# Side-chain replacements in an antibody Fv directed at a YbaB/EbfC family protein

The target was a YbaB/EbfC DNA-binding family protein from Tsukamurella.

Target sequence: MSIATSTNGGLRVRANDQGTPLQITIEPGELRREPQELANAIVRLCAEAATSAGLARRAELERAGVAEPVLRALRLPEPPPRTPSAVVDEGIDSWLRRG

Starting Fv, numbered sequentially along each chain: VH: QVQLVQSGAEVKKPGASVKVSCKASGYTFTSHVIHWVRQAPGQGLEWMGYIFAKNGGKKYNEKFKGKATMTSDTSASTAYMELSSLRSDDTAVYYCARESLSHDYTMDYWGQGTTVTVSS VL: DIVMTQSPSTLSASVGDRVTITCKASQSIGSSLAWYQQKPGKAPKLLISDASTLQSGVPSRFSGSGSGTEFTLTISSLQPDDFATYFCQQTYTLPATFGQGTKLEIK

Here is the predicted structure of the unmutated complex.
Amino acid sequence: MSIATSTNGGLRVRANDQGTPLQITIEPGELRREPQELANAIVRLCAEAATSAGLARRAELERAGVAEPVLRALRLPEPPPRTPSAVVDEGIDSWLRRG
Amino acid sequence: QVQLVQSGAEVKKPGASVKVSCKASGYTFTSHVIHWVRQAPGQGLEWMGYIFAKNGGKKYNEKFKGKATMTSDTSASTAYMELSSLRSDDTAVYYCARESLSHDYTMDYWGQGTTVTVSS
Amino acid sequence: DIVMTQSPSTLSASVGDRVTITCKASQSIGSSLAWYQQKPGKAPKLLISDASTLQSGVPSRFSGSGSGTEFTLTISSLQPDDFATYFCQQTYTLPATFGQGTKLEIK
């Protein structure tokens, strides 16, 4: 299960572990938007929820010991590279500084 | 074991501000919405708003716009709520609560609450 | 805003009793209703989601029913641990709104 919300909190999509939208929630104030703009926003949230579901599934499989080539074969999304913070200067994040 | 641990009780004078923290553990902080709910002494529960740490998205109850400011720090897995211009009727227990992924707006785990007392 | 009205406000009962608490919504909310238990000095605890779905770890003596505007929480055989205040919440739309609570007291 995963969710995606608009930044104003008026729209949300809930998806299953496969990224299929199960529920779309439209708070009443959103119905004042131009209909095609509202529809496009919902489509973007569906895509965001699907990506979040795939990232969560990938993380679960990695904890269970599933190897990277298998994860690629499943077409699971890869997490974005971590941006090093100005305070943090070590550990697993060191490779991110070179890239 | 999902856990939300809130900052300690606060005693404030009218006109002051307070910032309550809510540290999450046992789950992926950015995967869930965090709600804030207050309970005045001897009263029921009142929803204040929510924050979604993944994108900084927020929704406030209109009653608390201008009073409450919700923020989060993803690196610390912590949600915050700041109350400004405190009045005596802001005296309450303030809860953070995690939203369930199974049902919208349903709060499956709650912090222990933070008592904010505003008195002269 | 959707107004949630609970009844009764206070209920006195004995261990072993069957108790029923009612929650009414000011408009139809489908099955979008949650029930919470709160003991003095403690945070609420989720019991029931989506009108009838029992949360993991909640004893099976708790059950929820209803749809539309009328909902019930039932405790089939009251235990000492069940003396608390119970709140319903509509989960249909924002702002989230709660019933005023039902205090369940030992008789």
């Amino acid at each position: 299960m995963s969710i995606a919300t608009s930044t104003n909190g008026g729209l949300r999509v809930r998806a299953n572990d496969q990224g299929t939208p199960l529920q779309i929630t439209i708070e009443p104030g959103e119905l004042r938007r131009e209909p095609q703009e509202l529809a496009n926003a919902i489509v973007r949230l569906c895509a965001e929820a699907a990506t979040s579901a795939g990232l969560a599934r990938r993380a679960e499989l990695e904890r269970a010991g599933v190897a990277e080539p298998v994860l690629r074969a499943l077409r699971l999304p890869e997490p974005p590279p971590r941006t090093p913070s100005a305070v943090v200067d070590e550990g697993i994040d060191s490779w991110l500084r070179r890239g | 074991q999902v856990q939300l641990v809130q900052s300690g009780a606060e005693v404030k004078k009218p006109g002051a501000s307070v910032k309550v923290s809510c540290k999450a553990s046992g789950y992926t902080f950015t995967s869930h919405v965090i709600h804030w709910v207050r309970q005045a002494p001897g009263q029921g529960l009142e929803w204040m708003g929510y924050i979604f740490a993944k994108n900084g998205g927020k929704k406030y109850n209109e009653k608390f716009k201008g009073k409450a400011t919700m923020t989060s720090d993803t690196s610390a897995s912590t949600a915050y709520m700041e109350l400004s211009s405190l009045r005596s009727d802001d005296t309450a227990v303030y809860y953070c609560a995690r939203e369930s992924l199974s049902h919208d707006y349903t709060m499956d785990y709650w912090g222990q609450g933070t008592t904010v007392t505003v008195s002269s | 805003d959707i107004v949630m009205t609970q009844s009764p406000s206070t209920l006195s009962a004995s261990v072993g009793d069957r108790v029923t608490i009612t929650c009414k919504a000011s408009q139809s909310i489908g099955s979008s209703l949650a029930w919470y238990q709160q003991k003095p000095g403690k945070a609420p605890k989720l019991l029931i989601s989506d009108a009838s779905t029992l949360q993991s770890g909640v004893p099976s003596r708790f059950s929820g029913s209803g749809s539309g505007t009328e909902f019930t929480l039932t405790i089939s055989s009251l235990q000492p641990d069940d003396f608390a205040t119970y709140f319903c919440q509509q989960t249909y739309t924002l702002p989230a709104t709660f019933g005023q609570g039902t205090k369940l007291e030992i008789k």

All structures and changes in binding described here were computed, and none was measured.

1. With VH F52W/Y105F in place, the binder was predicted to fall far short of the starting design, the first incumbent. VH Phe52 had rested against target Ile3 and Thr5, while VH Tyr105 had lain against target Arg12 and hydrogen-bonded to Glu27. The variant could not be placed reliably, so neither replacement could be singled out.

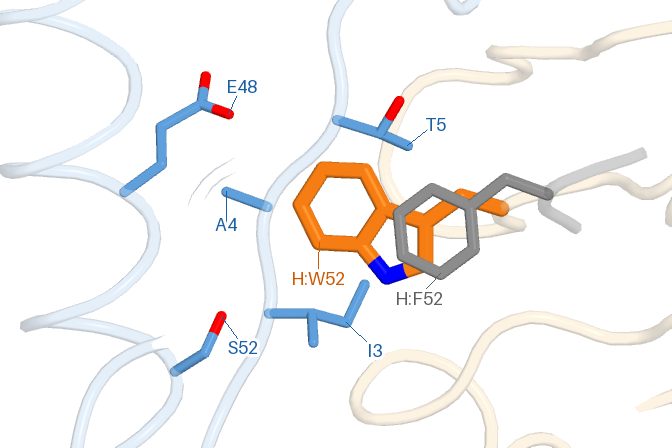
VH F52W beside target Ile3, Thr5 and Ser52, with the old side chain gray, the new one orange and the target residues blue. Only one of the repeated predictions is pictured each time, with dashes for its possible hydrogen bonds; the text goes by what most predictions agree on, which may be fewer bonds.

2. After VH K58R and VL L94F, the modelled binder held the target more loosely than the incumbent did. VH Arg58 kept the backbone hydrogen bond to target Thr7, but VL Phe94 lost the leucine's packing and backbone bond to target Glu27. That glutamate also lost its bonds to VH Tyr105 and VL Thr93, which a new salt bridge from VH Lys59 apparently did not offset.

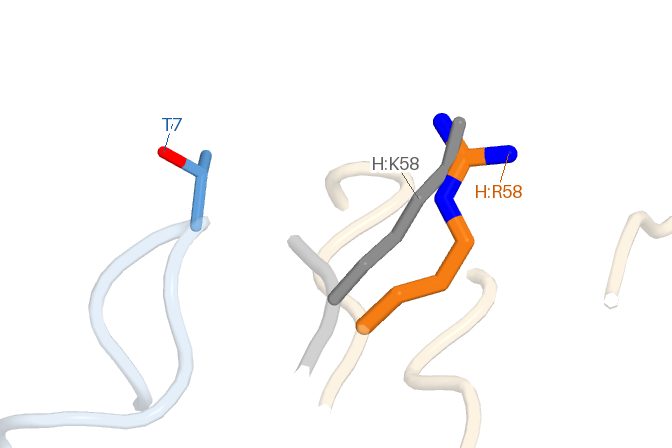
VH K58R beside target Thr7.

3. The VL L94I variant was assessed next, and its predicted binding was weaker than the incumbent's. Isoleucine still packed against target Glu27 but lacked the backbone hydrogen bond, perhaps because branching near the main chain disturbed its geometry.

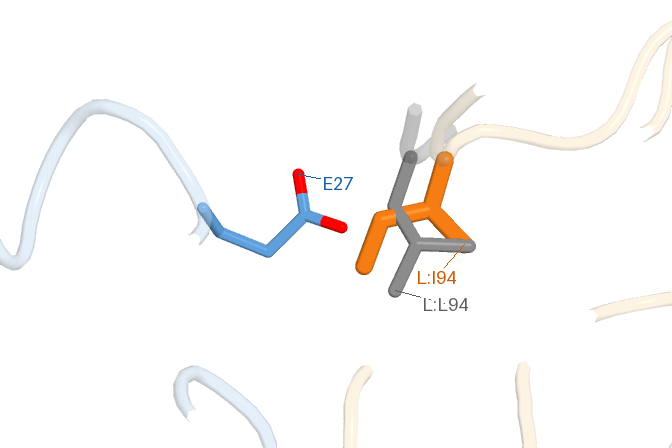
VL L94I beside target Glu27.

4. Against the target, the VH G57A/S102E variant was computed to perform on par with the incumbent, which was retained. VH Ala57 packed against target Thr7, which glycine had only grazed, and VH Glu102 preserved the backbone bond to target Arg14. VL Leu94 lost its bond to target Glu27, so gains and losses may have cancelled.

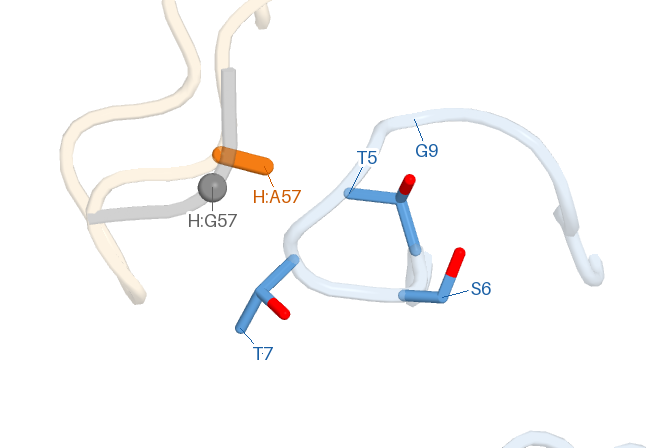
VH G57A beside target Thr5, Ser6, Thr7 and Gly9.

5. With VH S31T/L101V in place, the binder was predicted to underperform the incumbent. VH residue 31 remained marginal to target Ile3. VH Leu101 had covered target Met1 and Ile3, whereas valine reached only Met1, a plausible though unisolated cause of the decline.

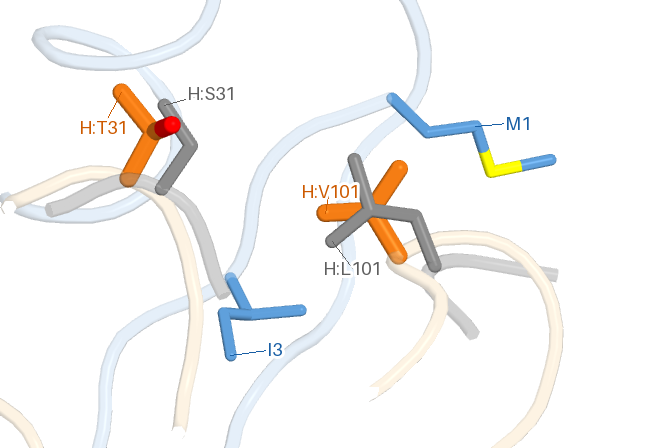
VH S31T/L101V beside target Met1 and Ile3.

6. After VH Y105N, the binder was expected to grip the target less tightly than the incumbent. Asparagine gave up the tyrosine's packing against target Arg12 and its hydrogen bond to target Glu27. The binder shifted, and VL Thr93 and Leu94 also lost their hold on Glu27, suggesting that the cost extended beyond the replaced residue.

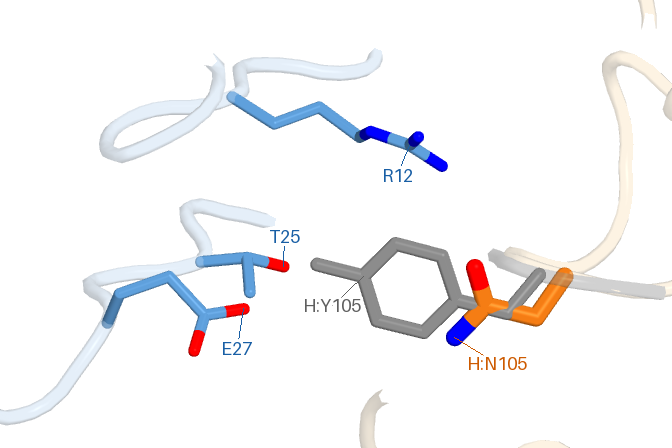
VH Y105N beside target Arg12, Thr25 and Glu27.

7. For the variant combining VH V33I/G57A with VL T93Q, predicted binding was stronger, and it became the incumbent. VH Ala57 again met target Thr7, VH Ile33 remained as peripheral as valine, and VL Gln93 lost the threonine's bond to target Glu27. In a shifted pose, VH Asn55 gained a hydrogen bond to target Thr5 and VH Lys59 a salt bridge to Glu27. Bonds from VH Lys58 to target Thr7, and from VH Tyr105 and VL Leu94 to Glu27, disappeared. No single replacement could be credited.

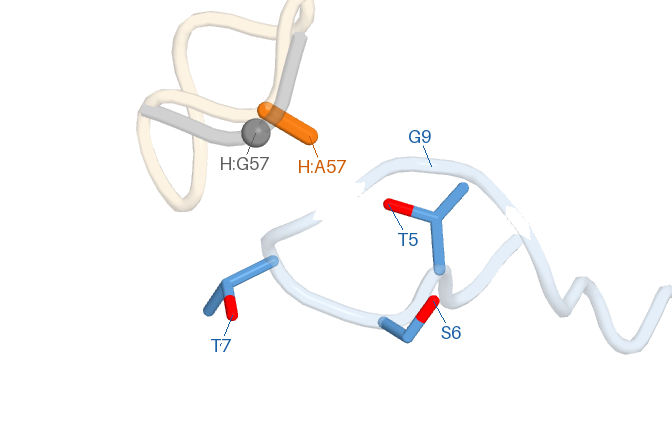
VH G57A with target Thr5, Ser6, Thr7 and Gly9.

8. Against the target, the VH A57Q variant was computed to perform worse than the incumbent. Glutamine kept the alanine's contact with target Thr7 and also reached Gly9, so the contacts did not explain the decline. Confining a longer, polar side chain against this loop may have been costly.

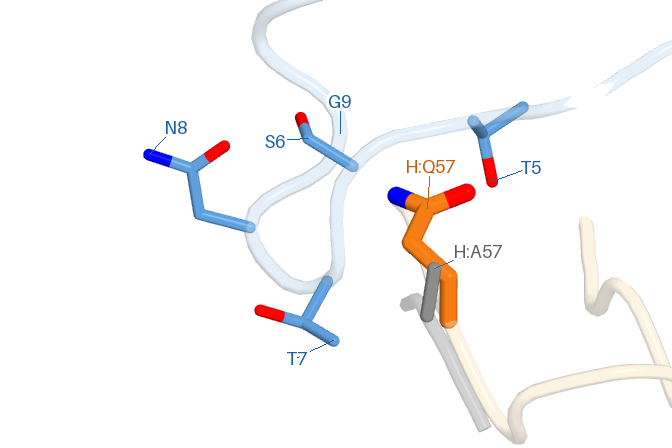
VH A57Q beside target Thr5 through Gly9.

9. With VL L94I in place, the binder was predicted to match the incumbent, and leucine was kept. Both side chains only brushed target Glu27. The backbone bond lost in trial 3 was already absent, which probably explained why the same replacement now cost little.

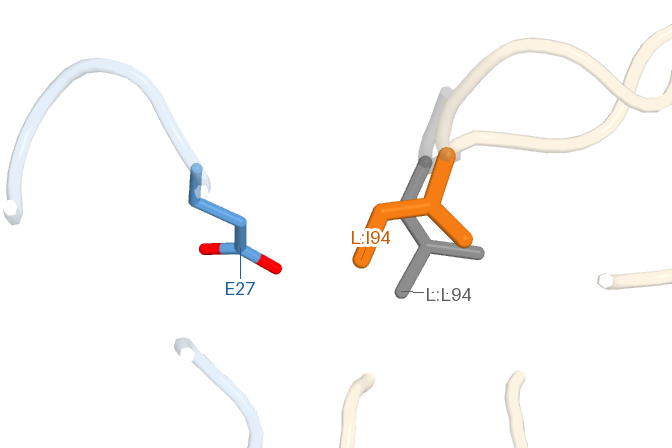
VL L94I with target Glu27.

10. After VH L101R, the predicted hold on the target was far looser than the incumbent's. Leucine had lain against target Met1 and Ile3, and no dependable arrangement emerged for arginine. A positive charge would plausibly be ill suited to these hydrophobic residues and to nearby target Arg14.

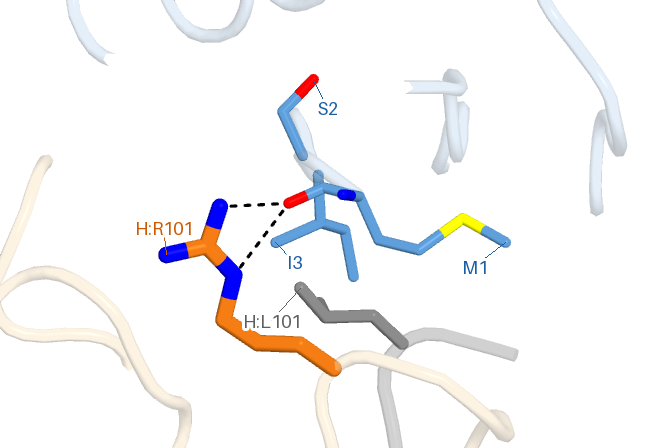
VH L101R beside target Met1, Ser2 and Ile3.

11. When VH D104L was assessed, its computed binding was weaker than the incumbent's. Aspartate had formed salt bridges with target Arg12 and Arg14, whereas leucine offered only packing against Arg12 and Gln23. VH Ser102 also lost its backbone bond to Arg14. Nonpolar contact seemed a poor substitute for complementary charge.

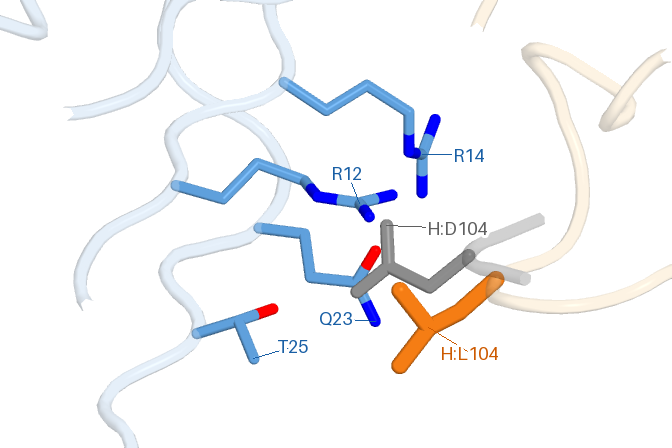
VH D104L beside target Arg12, Arg14, Gln23 and Thr25.

12. Against the target, the VH L101S variant was predicted to fare worse than the incumbent. The binder moved, and serine made a backbone hydrogen bond to target Arg14 but no longer covered Met1 and Ile3. Together with the valine and arginine results, this suggested a need for a hydrophobic side chain with leucine's reach.

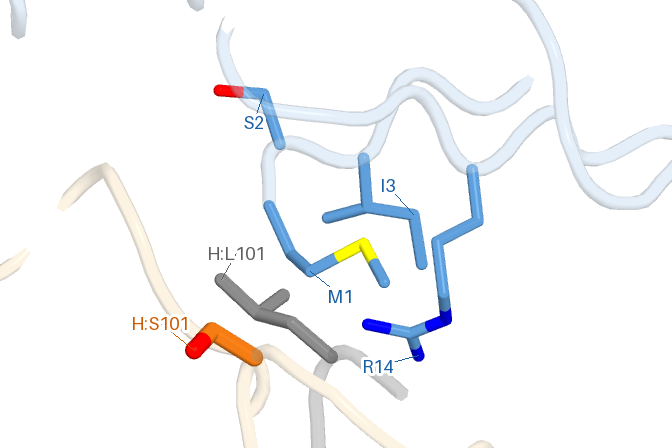
VH L101S beside target Met1, Ile3 and Arg14.

13. With VL L94T in place, the modelled binder roughly equalled the incumbent and did not displace it. Threonine packed against target Glu27, which leucine had scarcely reached, and bonded to it through backbone and side chain. VH Tyr105 also regained its bond to Glu27. These gains were possibly balanced by loss of the VH Lys59 salt bridge to that residue and of VH Leu101 contact with target Ile3.

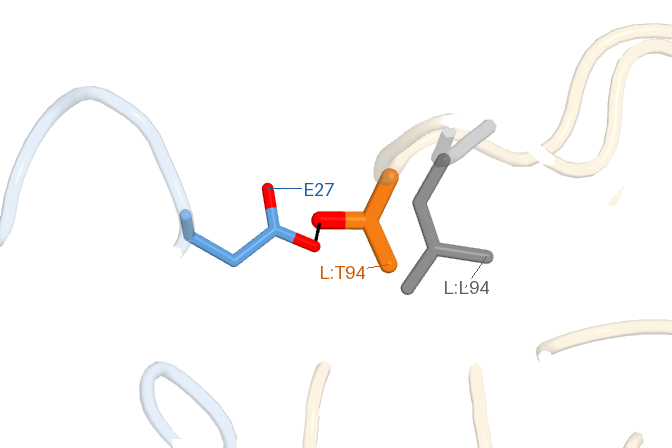
VL L94T beside target Glu27.

14. After VH K58G/K59A/E99D, the binder was predicted to hold the target much more loosely than the incumbent. VH Gly58 gained backbone bonds to target Thr7 and Gly9, but VH Ala59 lost the lysine's packing against Gly9 and salt bridge to target Glu27. The shorter acid at VH 99 paired with target Arg14 instead of Arg12. The pose changed and VH Asn55 lost its bonds to target Thr5, leaving several possible causes.

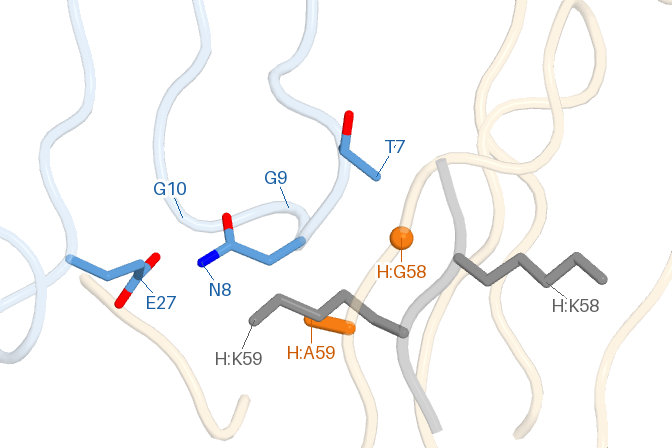
VH K58G/K59A beside target Thr7, Asn8, Gly9 and Glu27.

15. For VH Y105S, computed binding was stronger than the incumbent's, and the replacement was carried forward. Tyrosine had packed against target Arg12, whereas serine merely skirted Arg14. The binder resettled, with VH Tyr50 now packing against target Gly9 and Arg12 and hydrogen-bonding to the latter. This apparently outweighed the lost links from VH Lys59, Glu99 and Ser102 to target Glu27, Arg12 and Arg14, respectively. Since asparagine had been unfavorable in the starting design, the benefit probably depended on serine itself or on the intervening replacements.

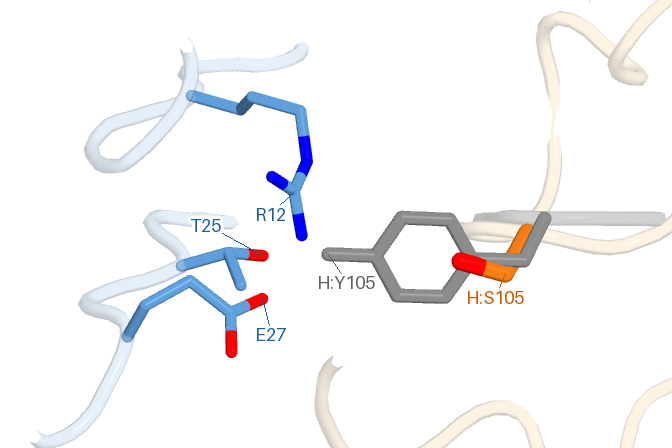
VH Y105S beside target Arg12, Thr25 and Glu27.

16. Against the target, the variant combining VH I33V/S102Y with VL L94N was predicted to perform worse than the incumbent. VH residue 33 stayed peripheral, and VH Tyr102 gained packing against target Met1. In the incumbent, VL Leu94 had recovered its packing and backbone bond to target Glu27, which asparagine exchanged for a side-chain bond. VH Tyr50 lost its packing and VH Lys58 its bond to target Thr7, although VH Glu99 rejoined target Arg12. The individual effects could not be separated.

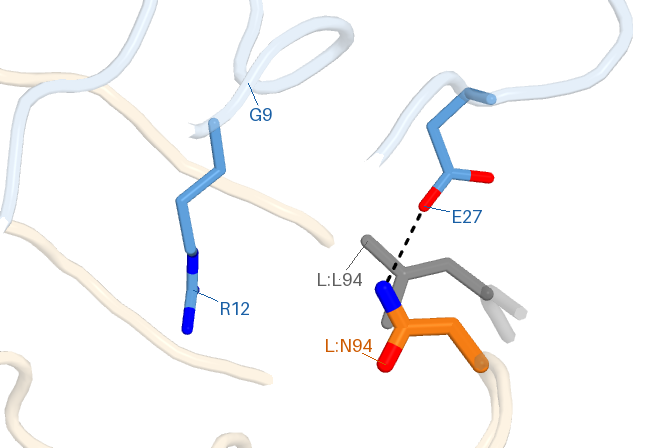
VL L94N beside target Gly9, Arg12 and Glu27.

17. With VH Y50F/H103S in place, the binder was predicted to outbind the incumbent and succeeded it. VH Phe50 gave up the hydroxyl's bonds to target Gly9 and Arg12 but still packed against both, and it joined VH Ala57 in new contact with target Thr5. VH Ser103, like histidine, hardly engaged target Arg14. Closer nonpolar packing was a reasonable explanation, although neither replacement was tested alone.

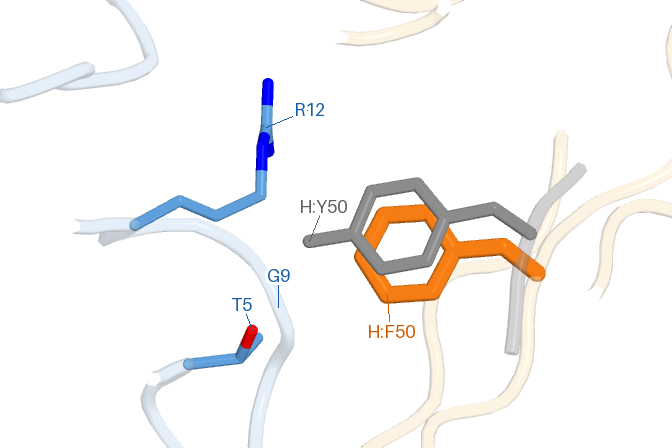
VH Y50F beside target Thr5, Gly9 and Arg12.

18. After VH S31I/K58N, the modelled binder held the target more loosely than the incumbent. VH Ile31, like serine, only grazed target Ile3, and VH Asn58 retained the backbone bond to target Thr7. VL Gln93 gained contact with target Pro28. These contacts did not account for the decline.

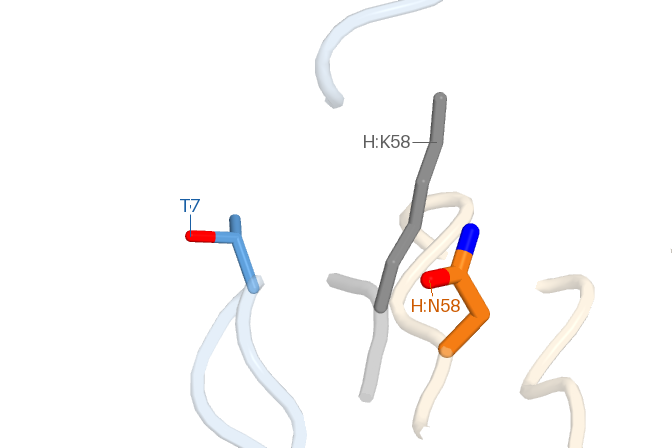
VH K58N beside target Thr7.

The best design overall came from trial 17 and carried VH V33I/Y50F/G57A/H103S/Y105S with VL T93Q. Its interface was modelled with confidence, and its predicted binding was far stronger than that of the starting Fv.

Final sequence: VH: QVQLVQSGAEVKKPGASVKVSCKASGYTFTSHIIHWVRQAPGQGLEWMGFIFAKNGAKKYNEKFKGKATMTSDTSASTAYMELSSLRSDDTAVYYCARESLSSDSTMDYWGQGTTVTVSS VL: DIVMTQSPSTLSASVGDRVTITCKASQSIGSSLAWYQQKPGKAPKLLISDASTLQSGVPSRFSGSGSGTEFTLTISSLQPDDFATYFCQQTYQLPATFGQGTKLEIK

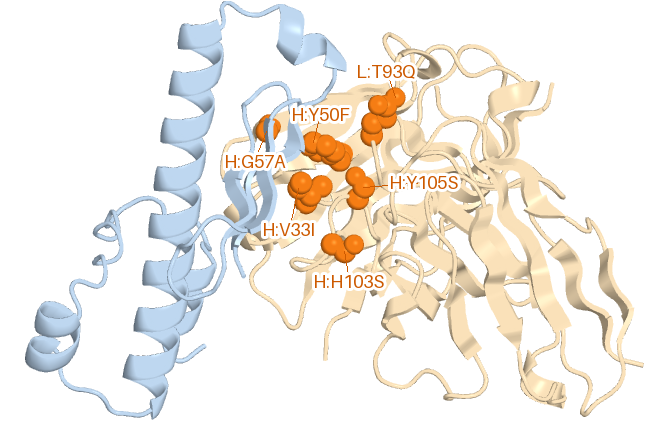
The whole final complex, with the target pale blue, the binder pale orange and the side chains that differ from the start as orange spheres.

Taken together, the predictions favored nonpolar cover for the target's N-terminal residues. VH Leu101 lay against target Met1, VH Ile33 and Phe52 against Ile3, and VH Phe50, Phe52 and Ala57 around Thr5. Beside this patch they favored negative charge, with VH Asp104 bridging target Arg12 and Arg14 and VH Glu99 also pairing with Arg14. Hydrogen bonds completed the interface, running from VH Lys54 and Asn55 to target Ser52 and Thr5, and from the backbones of VH Lys58 and VL Leu94 to target Thr7 and Glu27. Serine was preferred to tyrosine at VH 105, at least in the later background.

The predictions argued against a short or positively charged residue at VH 101, a hydrophobic substitute for VH Asp104 and glutamine in place of the small VH Ala57. Enlarging VH Phe52 and shortening VH Lys58, Lys59 and Glu99 also looked unfavorable, though only in combined replacements. Added hydrogen bonds did not by themselves ensure better predicted binding, and a replacement's value could depend on the design that received it.